# Fitting a minibinder to a Lysobacter MEKHLA domain

This site asks a binder to handle opposite charges side by side. The target, a MEKHLA domain-containing protein from Lysobacter, presents an acidic loop next to an arginine-rich helical surface with a small nonpolar patch. All structures and outcomes here are computed, and none is measured.

Target sequence, possibly one domain of the protein: MPDRTELAAAHALIESSYLHWTGQALSDETDRVDWLYSQAPFALLAHGGQDDPLFIYANTAAQTLFEYSWEQIVGLPSRLSAPQAQRSARATALRQVETEGLVRNYSGLRVSRNGRRFWIESVTLWKLRDAAGGSAGLAALIPSWRSD

Starting binder, 79 residues: SMTLKEIKKDMKKALKKILKKSKSKQEKRYIEAVIEDLDKVTDKEEMKDLLEEISIDMPKNKDLKKMVKYFQKALKKAN

This is the structural model for those sequences.
């Protein structure tokens, strides 16, 4: 279970960056943090800006999809969510996000903690910006997925 | 020019040197994972993909960046 302060900080980063790149809010809900974390029908994930980036956030839909609890996924290298054969394609998309700030309609093969493979579809990827406007990581919004 | 087999051998040696001098648990864990992945590489496209992946995963590591540039050039010339 995430700490309330940690959750709020992650949401501020994710939501403000999404607004910056898209011009739109992630949610119109009054309690955006609770809705995005607990109730959103899409998976929401983020990793930090350090080398070999680690996951810093996953909402409950993402935790269910990837079969990780919060405590298991936060701190995990995000590259491990893709099968080895697909990591180059993933890396290309991440490079595009770093360069352009926003990638829409991304699809890719992913793997859960238990080895279950699935395709994520219609994914939006965006660059995270800290308060100084510096690169702080990447977030993904995954609205649909299907079995491999 | 070098063969893929020779490139793999030299790259593994370079990775082990970087691993030995690393002071970061995260960096060490990453390099160990790359060595395992390198052992599984069977063709030039997989090697190209692995090199690109390292450059994306570790953009701030100077030793790995230099290694990647060197082996990308070697791979372009390979038989």
């Amino acid at each position: 279970m995430p700490d309330r302060t940690e959750l709020a900080a992650a949401h501020a980063l994710i939501e403000s960056s999404y607004l910056h790149w898209t011009g739109q809010a992630l949610s119109d809900e009054t309690d955006r943090v609770d809705w995005l974390y607990s109730q959103a029908p899409f998976a929401l994930l983020a990793h930090g800006g350090q080398d070999d980036p680690l996951f810093i956030y996953a909402n409950t839909a993402a935790q269910t999809l990837f079969e990780y609890s919060w405590e298991q996924i936060v701190g995990l290298p995000s590259r491990l969510s893709a099968p080895q054969a697909q990591r180059s394609a993933r890396a290309t998309a991440l490079r595009q996000v770093e360069t352009e700030g926003l990638v829409r309609n991304y699809s890719g093969l992913r793997v859960s903690r238990n080895g279950r493979r699935f395709w994520i579809e219609s994914v939006t990827l965006w660059k995270l910006r800290d308060a100084a406007g510096g690169s702080a990581g990447l977030a993904a919004l995954i609205p649909s997925w299907r079995s491999d | 020019s070098m063969t893929l087999k020779e490139i793999k051998k030299d790259m593994k040696k370079a990775l082990k040197k970087i691993l030995k001098k690393s002071k970061s648990k995260q960096e060490k864990r990453y390099i160990e994972a790359v060595i395992e992945d390198l052992d599984k590489v069977t063709d030039k496209e997989e090697m190209k993909d692995l090199l690109e992946e390292i450059s994306i995963d570790m953009p701030k590591n100077k030793d790995l960046k230099k290694m990647v540039k060197y082996f990308q050039k070697a791979l372009k010339k390979a038989n």

In the starting model, the binder's helix 3 lies along the target's Arg87 to Arg95 stretch, and the loop after it follows target Asp51 and Asp52. Helix 2 reaches those aspartates as well as target Arg79 and Arg87. Each mutant is compared with its parent, the best design up to that point. All mutations are in the binder.

## Around the target's acidic loop

In the E52D/D57N mutant, predicted recognition of the target is poorer than in the parent. Both positions are in helix 3, where binder Glu52 grazes target Ser88 and Arg95, and binder Asp57 hydrogen-bonds to target Asp52, backbone to backbone. Asparagine should ease the like-charge repulsion there, but the mutant cannot be placed reliably, and neither mutation can be singled out.

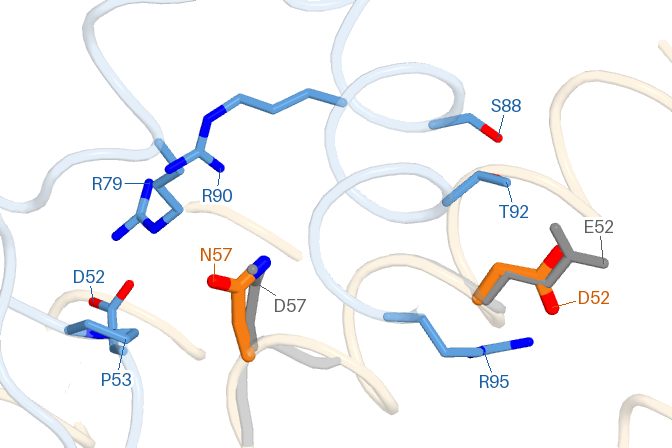
E52D and D57N laid onto the parent's pose near target Asp52, Ser88 and Arg95, with old side chains gray, new ones orange and target residues blue. Each close-up shows one of several predicted models, with close polar atoms joined by dashes; only those that persist from model to model count as bonds in the text.

Q26N likely disfavors complex formation. From helix 2, the binder's Gln26 hydrogen-bonds to the backbone of target Asp51 and Asp52. Asparagine offers the same amide with less reach, which may matter in this parent, though the mutant's pose is too uncertain to tell.

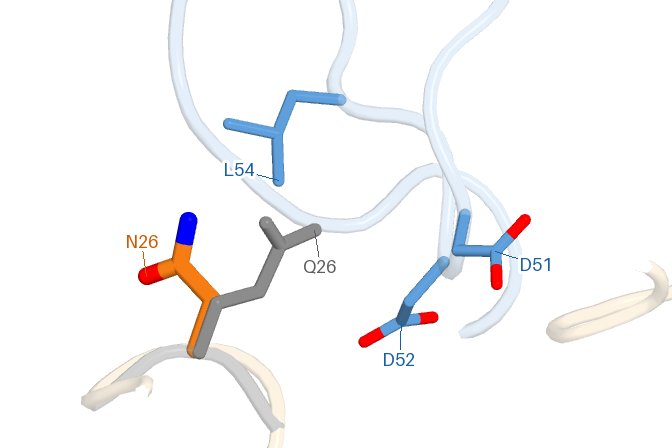
Q26N laid onto the parent's pose beside target Asp51, Asp52 and Leu54.

For the binder carrying P59S, predicted association is favored over the parent. Pro59, in the loop, only rests against target Asp51, whereas serine makes a backbone hydrogen bond to it. Proline has no backbone NH to donate, so freeing that group plausibly suits an acidic partner. Binder Asp37 also gains a hydrogen bond to target Gln84. P59S is carried forward.

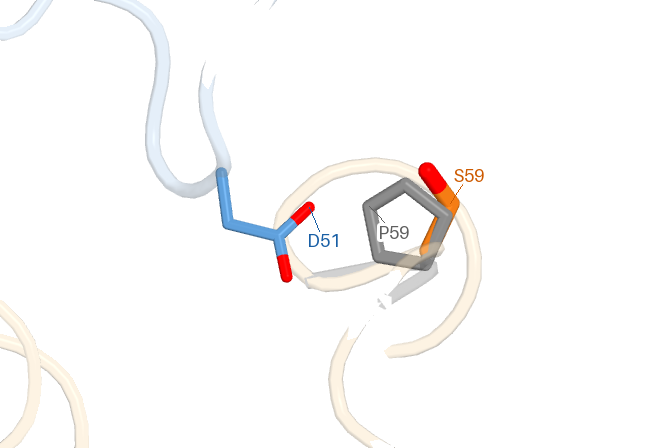
P59S next to target Asp51.

## Helix 3 and the loop that follows

In the E53H mutant, predicted recognition is far poorer than in the parent. Binder Glu53 lies against target Arg87, while histidine yields no dependable pose. Its rigid ring may fit badly here, but no modelled contact confirms that.

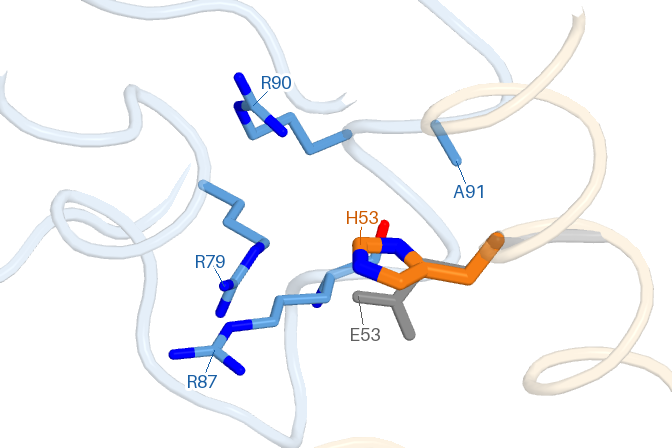
E53H laid onto the parent's pose among target Arg79, Arg87, Arg90 and Ala91.

E52V with I56M likely disfavors complex formation strongly. Binder Glu52 only brushes target Ser88, Thr92 and Arg95, but Ile56 covers the patch made by target Ala91, Leu94 and Arg95. The mutant has no trustworthy placement. Methionine may be too long for the patch, or valine's low helix propensity may contribute.

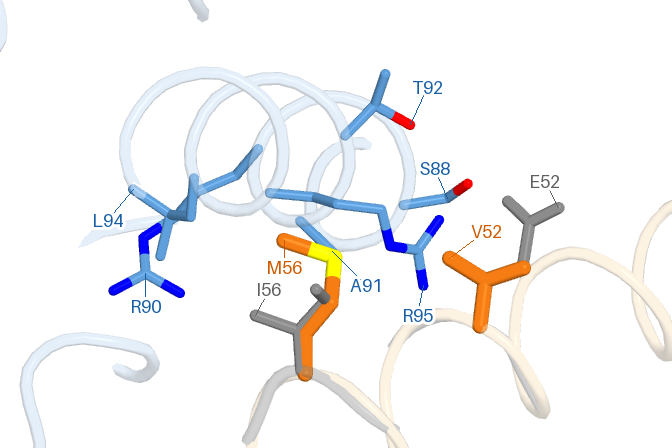
E52V and I56M laid onto the parent's pose, facing target Ser88, Ala91, Leu94 and Arg95.

For the binder carrying D57Q and S59A, predicted association is heavily disfavored. In the parent, these positions make backbone hydrogen bonds to target Asp52 and Asp51, respectively. Glutamine and alanine could in principle keep them, yet the pose becomes uncertain. Perhaps one or both of the short polar side chains help shape the turn out of helix 3.

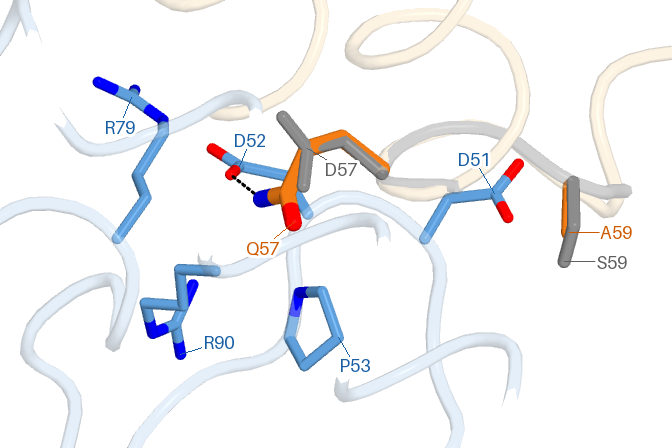
D57Q and S59A near target Asp51, Asp52 and Arg79.

## Target Arg79 and the neighboring surfaces

In the A33D mutant, predicted recognition improves over the parent. Ala33, on binder helix 2, hardly reaches target Arg79, while aspartate sits against it and forms a salt bridge. Giving this arginine a countercharge is the likely benefit, and the mutant becomes the parent.

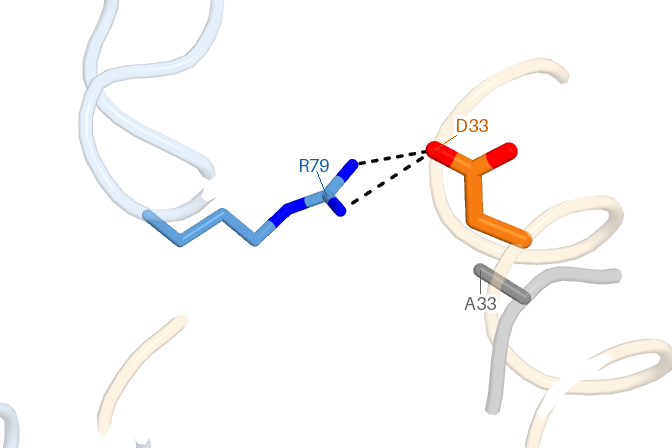
A33D beside target Arg79.

M58L likely disfavors complex formation by a wide margin. The binder loop's Met58 lies across target Asp51 and Asp52, and with leucine the complex cannot be modelled with confidence. The two are similarly hydrophobic, so shape is the likelier issue: a flexible, unbranched chain may follow the target loop more closely.

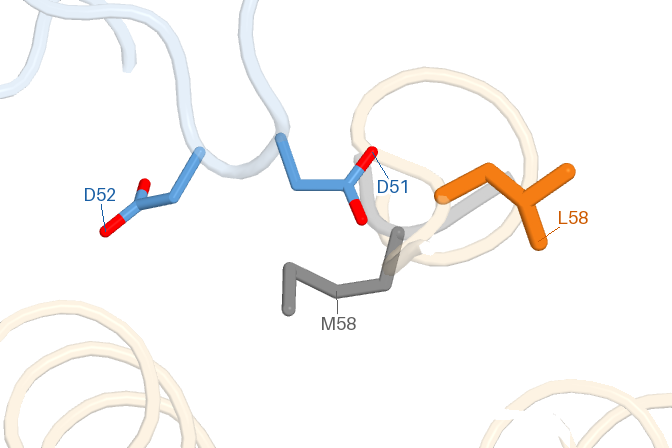
M58L near target Asp51 and Asp52.

For the binder carrying I56V, predicted association is favored over the parent. In this parent, Ile56 touches target Ala91 and Arg95, and valine touches Leu94 as well. Binder Glu53 also gains contact with target Ser88, including a hydrogen bond to its backbone. The smaller side chain may let helix 3 settle closer. I56V is kept.

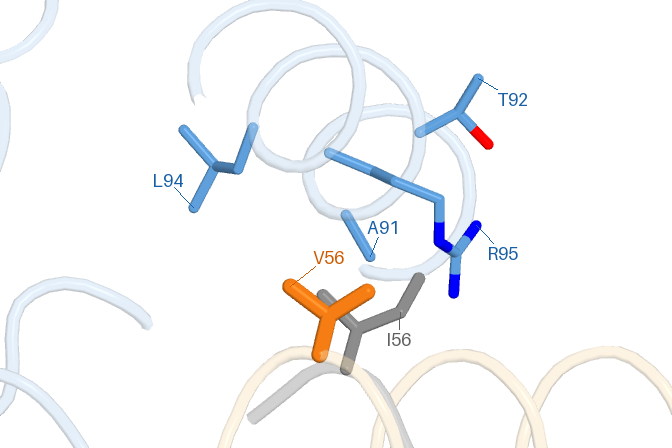
I56V against target Ala91, Leu94 and Arg95.

In the E53I mutant, predicted recognition is much poorer than in the parent. Isoleucine removes a negative charge beside target Arg87 and cannot make glutamate's side-chain hydrogen bond to target Ser88. That may be costly in this particular parent, but there is no reliable pose to check it against.

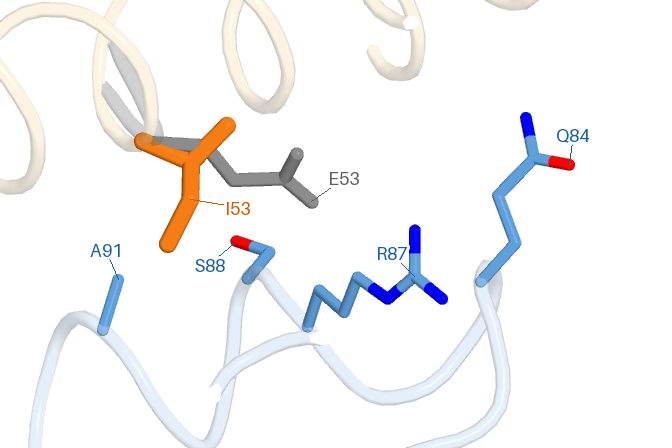
E53I laid onto the parent's pose near target Gln84, Arg87, Ser88 and Ala91.

## Helix 2 and the contacts opposite it

Q26N with I35L likely favors complex formation. Binder Gln26 hydrogen-bonds to the backbone of target Asp51 and Asp52 and touches Leu54, while asparagine keeps only the bond to Asp51. Position 35, also in helix 2, has no lasting target contact as either residue, so the contacts do not explain the gain. Q26N alone did worse in an earlier parent, and either I35L or the changed background could account for the difference. Both mutations are carried forward.

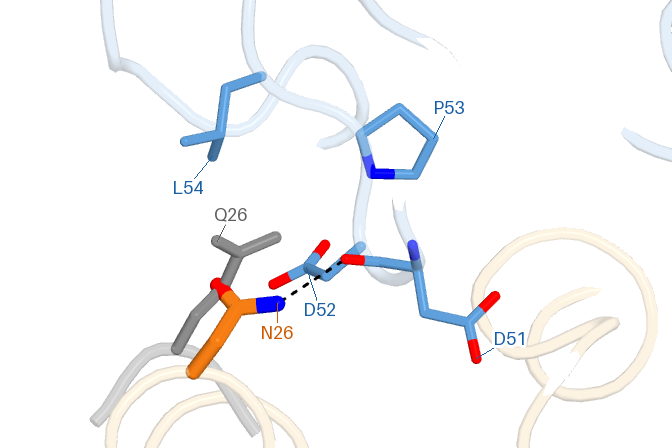
Q26N beside target Asp51, Asp52 and Leu54.

For the binder carrying E53A and K60Y, predicted association is about on par with the parent. Alanine still touches target Arg87. In the binder loop, Tyr60 loses lysine's hydrogen bond to the backbone of target Gly49, but still lies against Asp51 and bonds to it through its own backbone. Neither charge appears essential here, although the effects could offset each other. The parent stays.

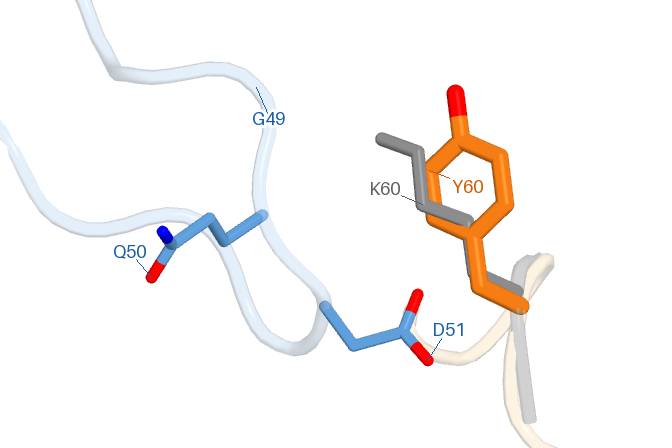
K60Y near target Gly49, Gln50 and Asp51.

In the Y30T mutant, predicted recognition is far poorer than in the parent. Tyr30, on binder helix 2, spans target Asp52 and Arg79. Threonine touches Asp52 and adds a hydrogen bond to it, but loses Arg79. Elsewhere, binder Asp37 gains a salt bridge with target Arg87, binder Asp49 loses its close fit with target Ser88, and binder Asp57 sits near the like-charged target Asp52. The new polar bonds apparently cannot replace the ring's broad coverage.

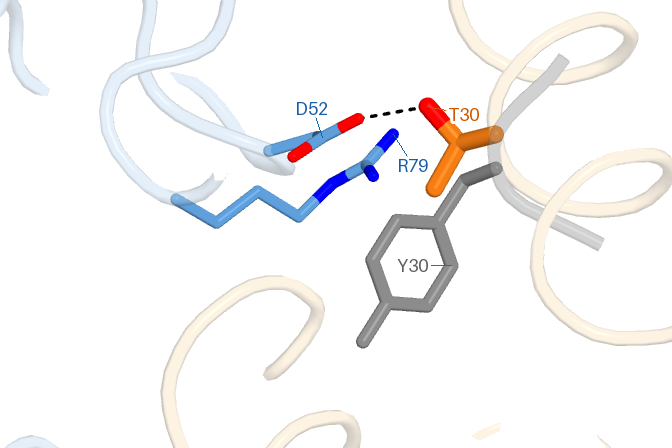
Y30T with target Asp52 and Arg79.

V56L with M58R likely disfavors complex formation severely. It replaces both the valine on target Ala91, Leu94 and Arg95 and the methionine on target Asp51 and Asp52, and no credible pose results. Arginine looks like a natural partner for the aspartates, but any such benefit does not rescue the pair. Extra bulk at either position could be responsible.

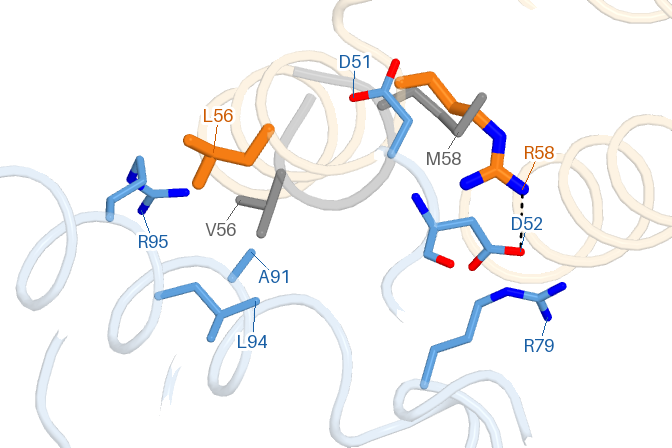
V56L and M58R near target Asp51, Asp52, Ala91, Leu94 and Arg95.

## The contact face and outlying positions

For the binder carrying D39K and E53I, predicted association is favored over the parent. Here Glu53 touches only target Arg87, and isoleucine reaches both Arg87 and Ser88. Position 39, in helix 2, makes no persistent target contact before or after. E53I alone did much worse in an earlier parent, where glutamate had a hydrogen bond to lose. That difference may matter, as may an indirect effect of the charge reversal at 39, so neither mutation earns the credit alone. Both are kept.

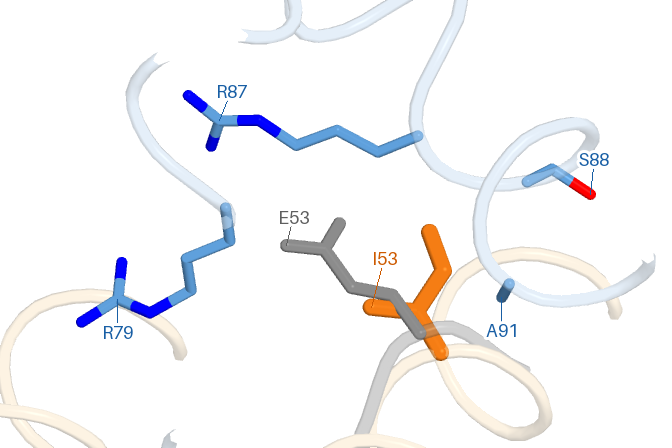
E53I among target Arg79, Arg87, Ser88 and Ala91.

In the D43T mutant, predicted recognition is roughly equal to the parent's. Neither residue at this binder loop position holds a contact with the target, which probably explains why losing the charge matters little. The mutation is not kept.

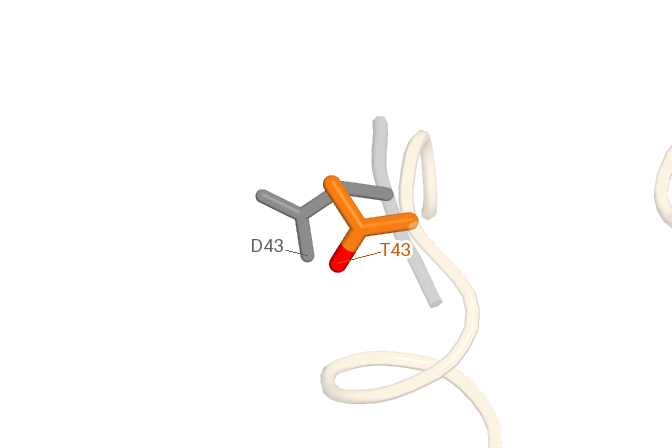
D43T, with no target residue close enough to be drawn.

M58Y likely disfavors complex formation. Tyrosine lies against target Asp51 and Asp52 just as methionine does, so the contacts alone do not explain the decline. As with leucine, a less adaptable shape may be the cause. Met58 stays.

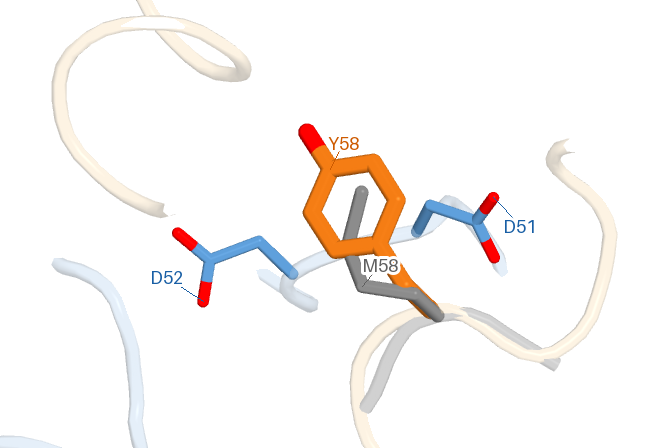
M58Y against target Asp51 and Asp52.

For the binder carrying K48A, predicted association is on par with the parent. Although position 48 is in helix 3, neither lysine nor alanine steadily engages the target, so there seems little to gain or lose. The parent is unchanged.

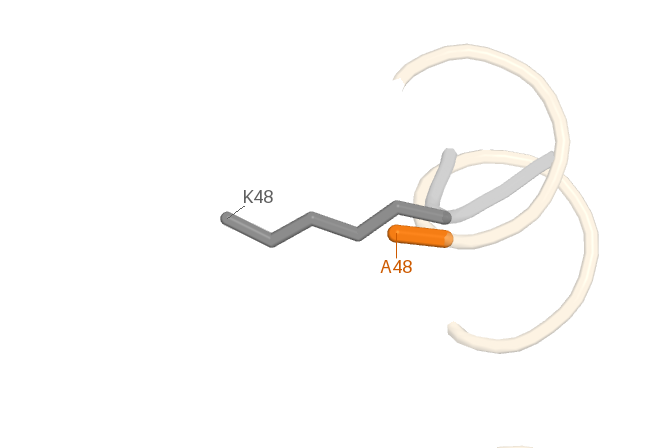
K48A, with no target residue near enough to be shown.

## The interface as a whole

The best design carries Q26N, A33D, I35L, D39K, E53I, I56V and P59S. It is predicted to bind far better than the starting design, and its interface is modelled with confidence.

Final binder: SMTLKEIKKDMKKALKKILKKSKSKNEKRYIEDVLEDLKKVTDKEEMKDLLEIISVDMSKNKDLKKMVKYFQKALKKAN

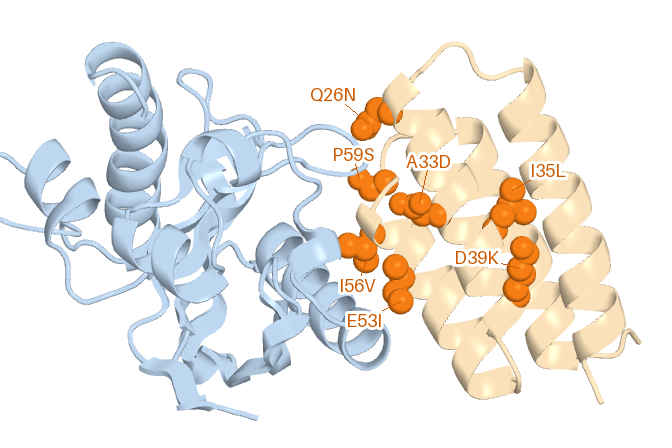
The final complex, with the target pale blue, the binder pale orange and side chains that differ from the start as orange spheres.

At the target's acidic loop, the predictions favor backbone hydrogen bonding: binder Asp57 to target Asp52, and binder Ser59, Lys60 and Asn61 to target Asp51. Position 59 does better with serine than proline, and position 58 prefers flexible methionine to leucine or tyrosine. Both double mutants that replace Asp57 fare worse, so its nearness to another acid is not reason enough to remove it.

Around target Arg79, they favor an acid at binder position 33 and the broad ring of Tyr30, which a small polar residue does not replace. Binder Arg29 adds a salt bridge to target Asp52 and touches Pro77, despite lying near the like-charged Arg79.

Along the target helix, they favor compact, nonpolar valine at binder position 56, flanked by hydrogen bonds from binder Asp49 to target Ser88 and from binder Ser55 to target Arg95. Longer residues at 56 look risky, although they were tried only in pairs. Avoid histidine at 53, and treat Ile53 and Asn26 as dependent on the surrounding sequence, since each is predicted to help only as part of a pair in a later parent.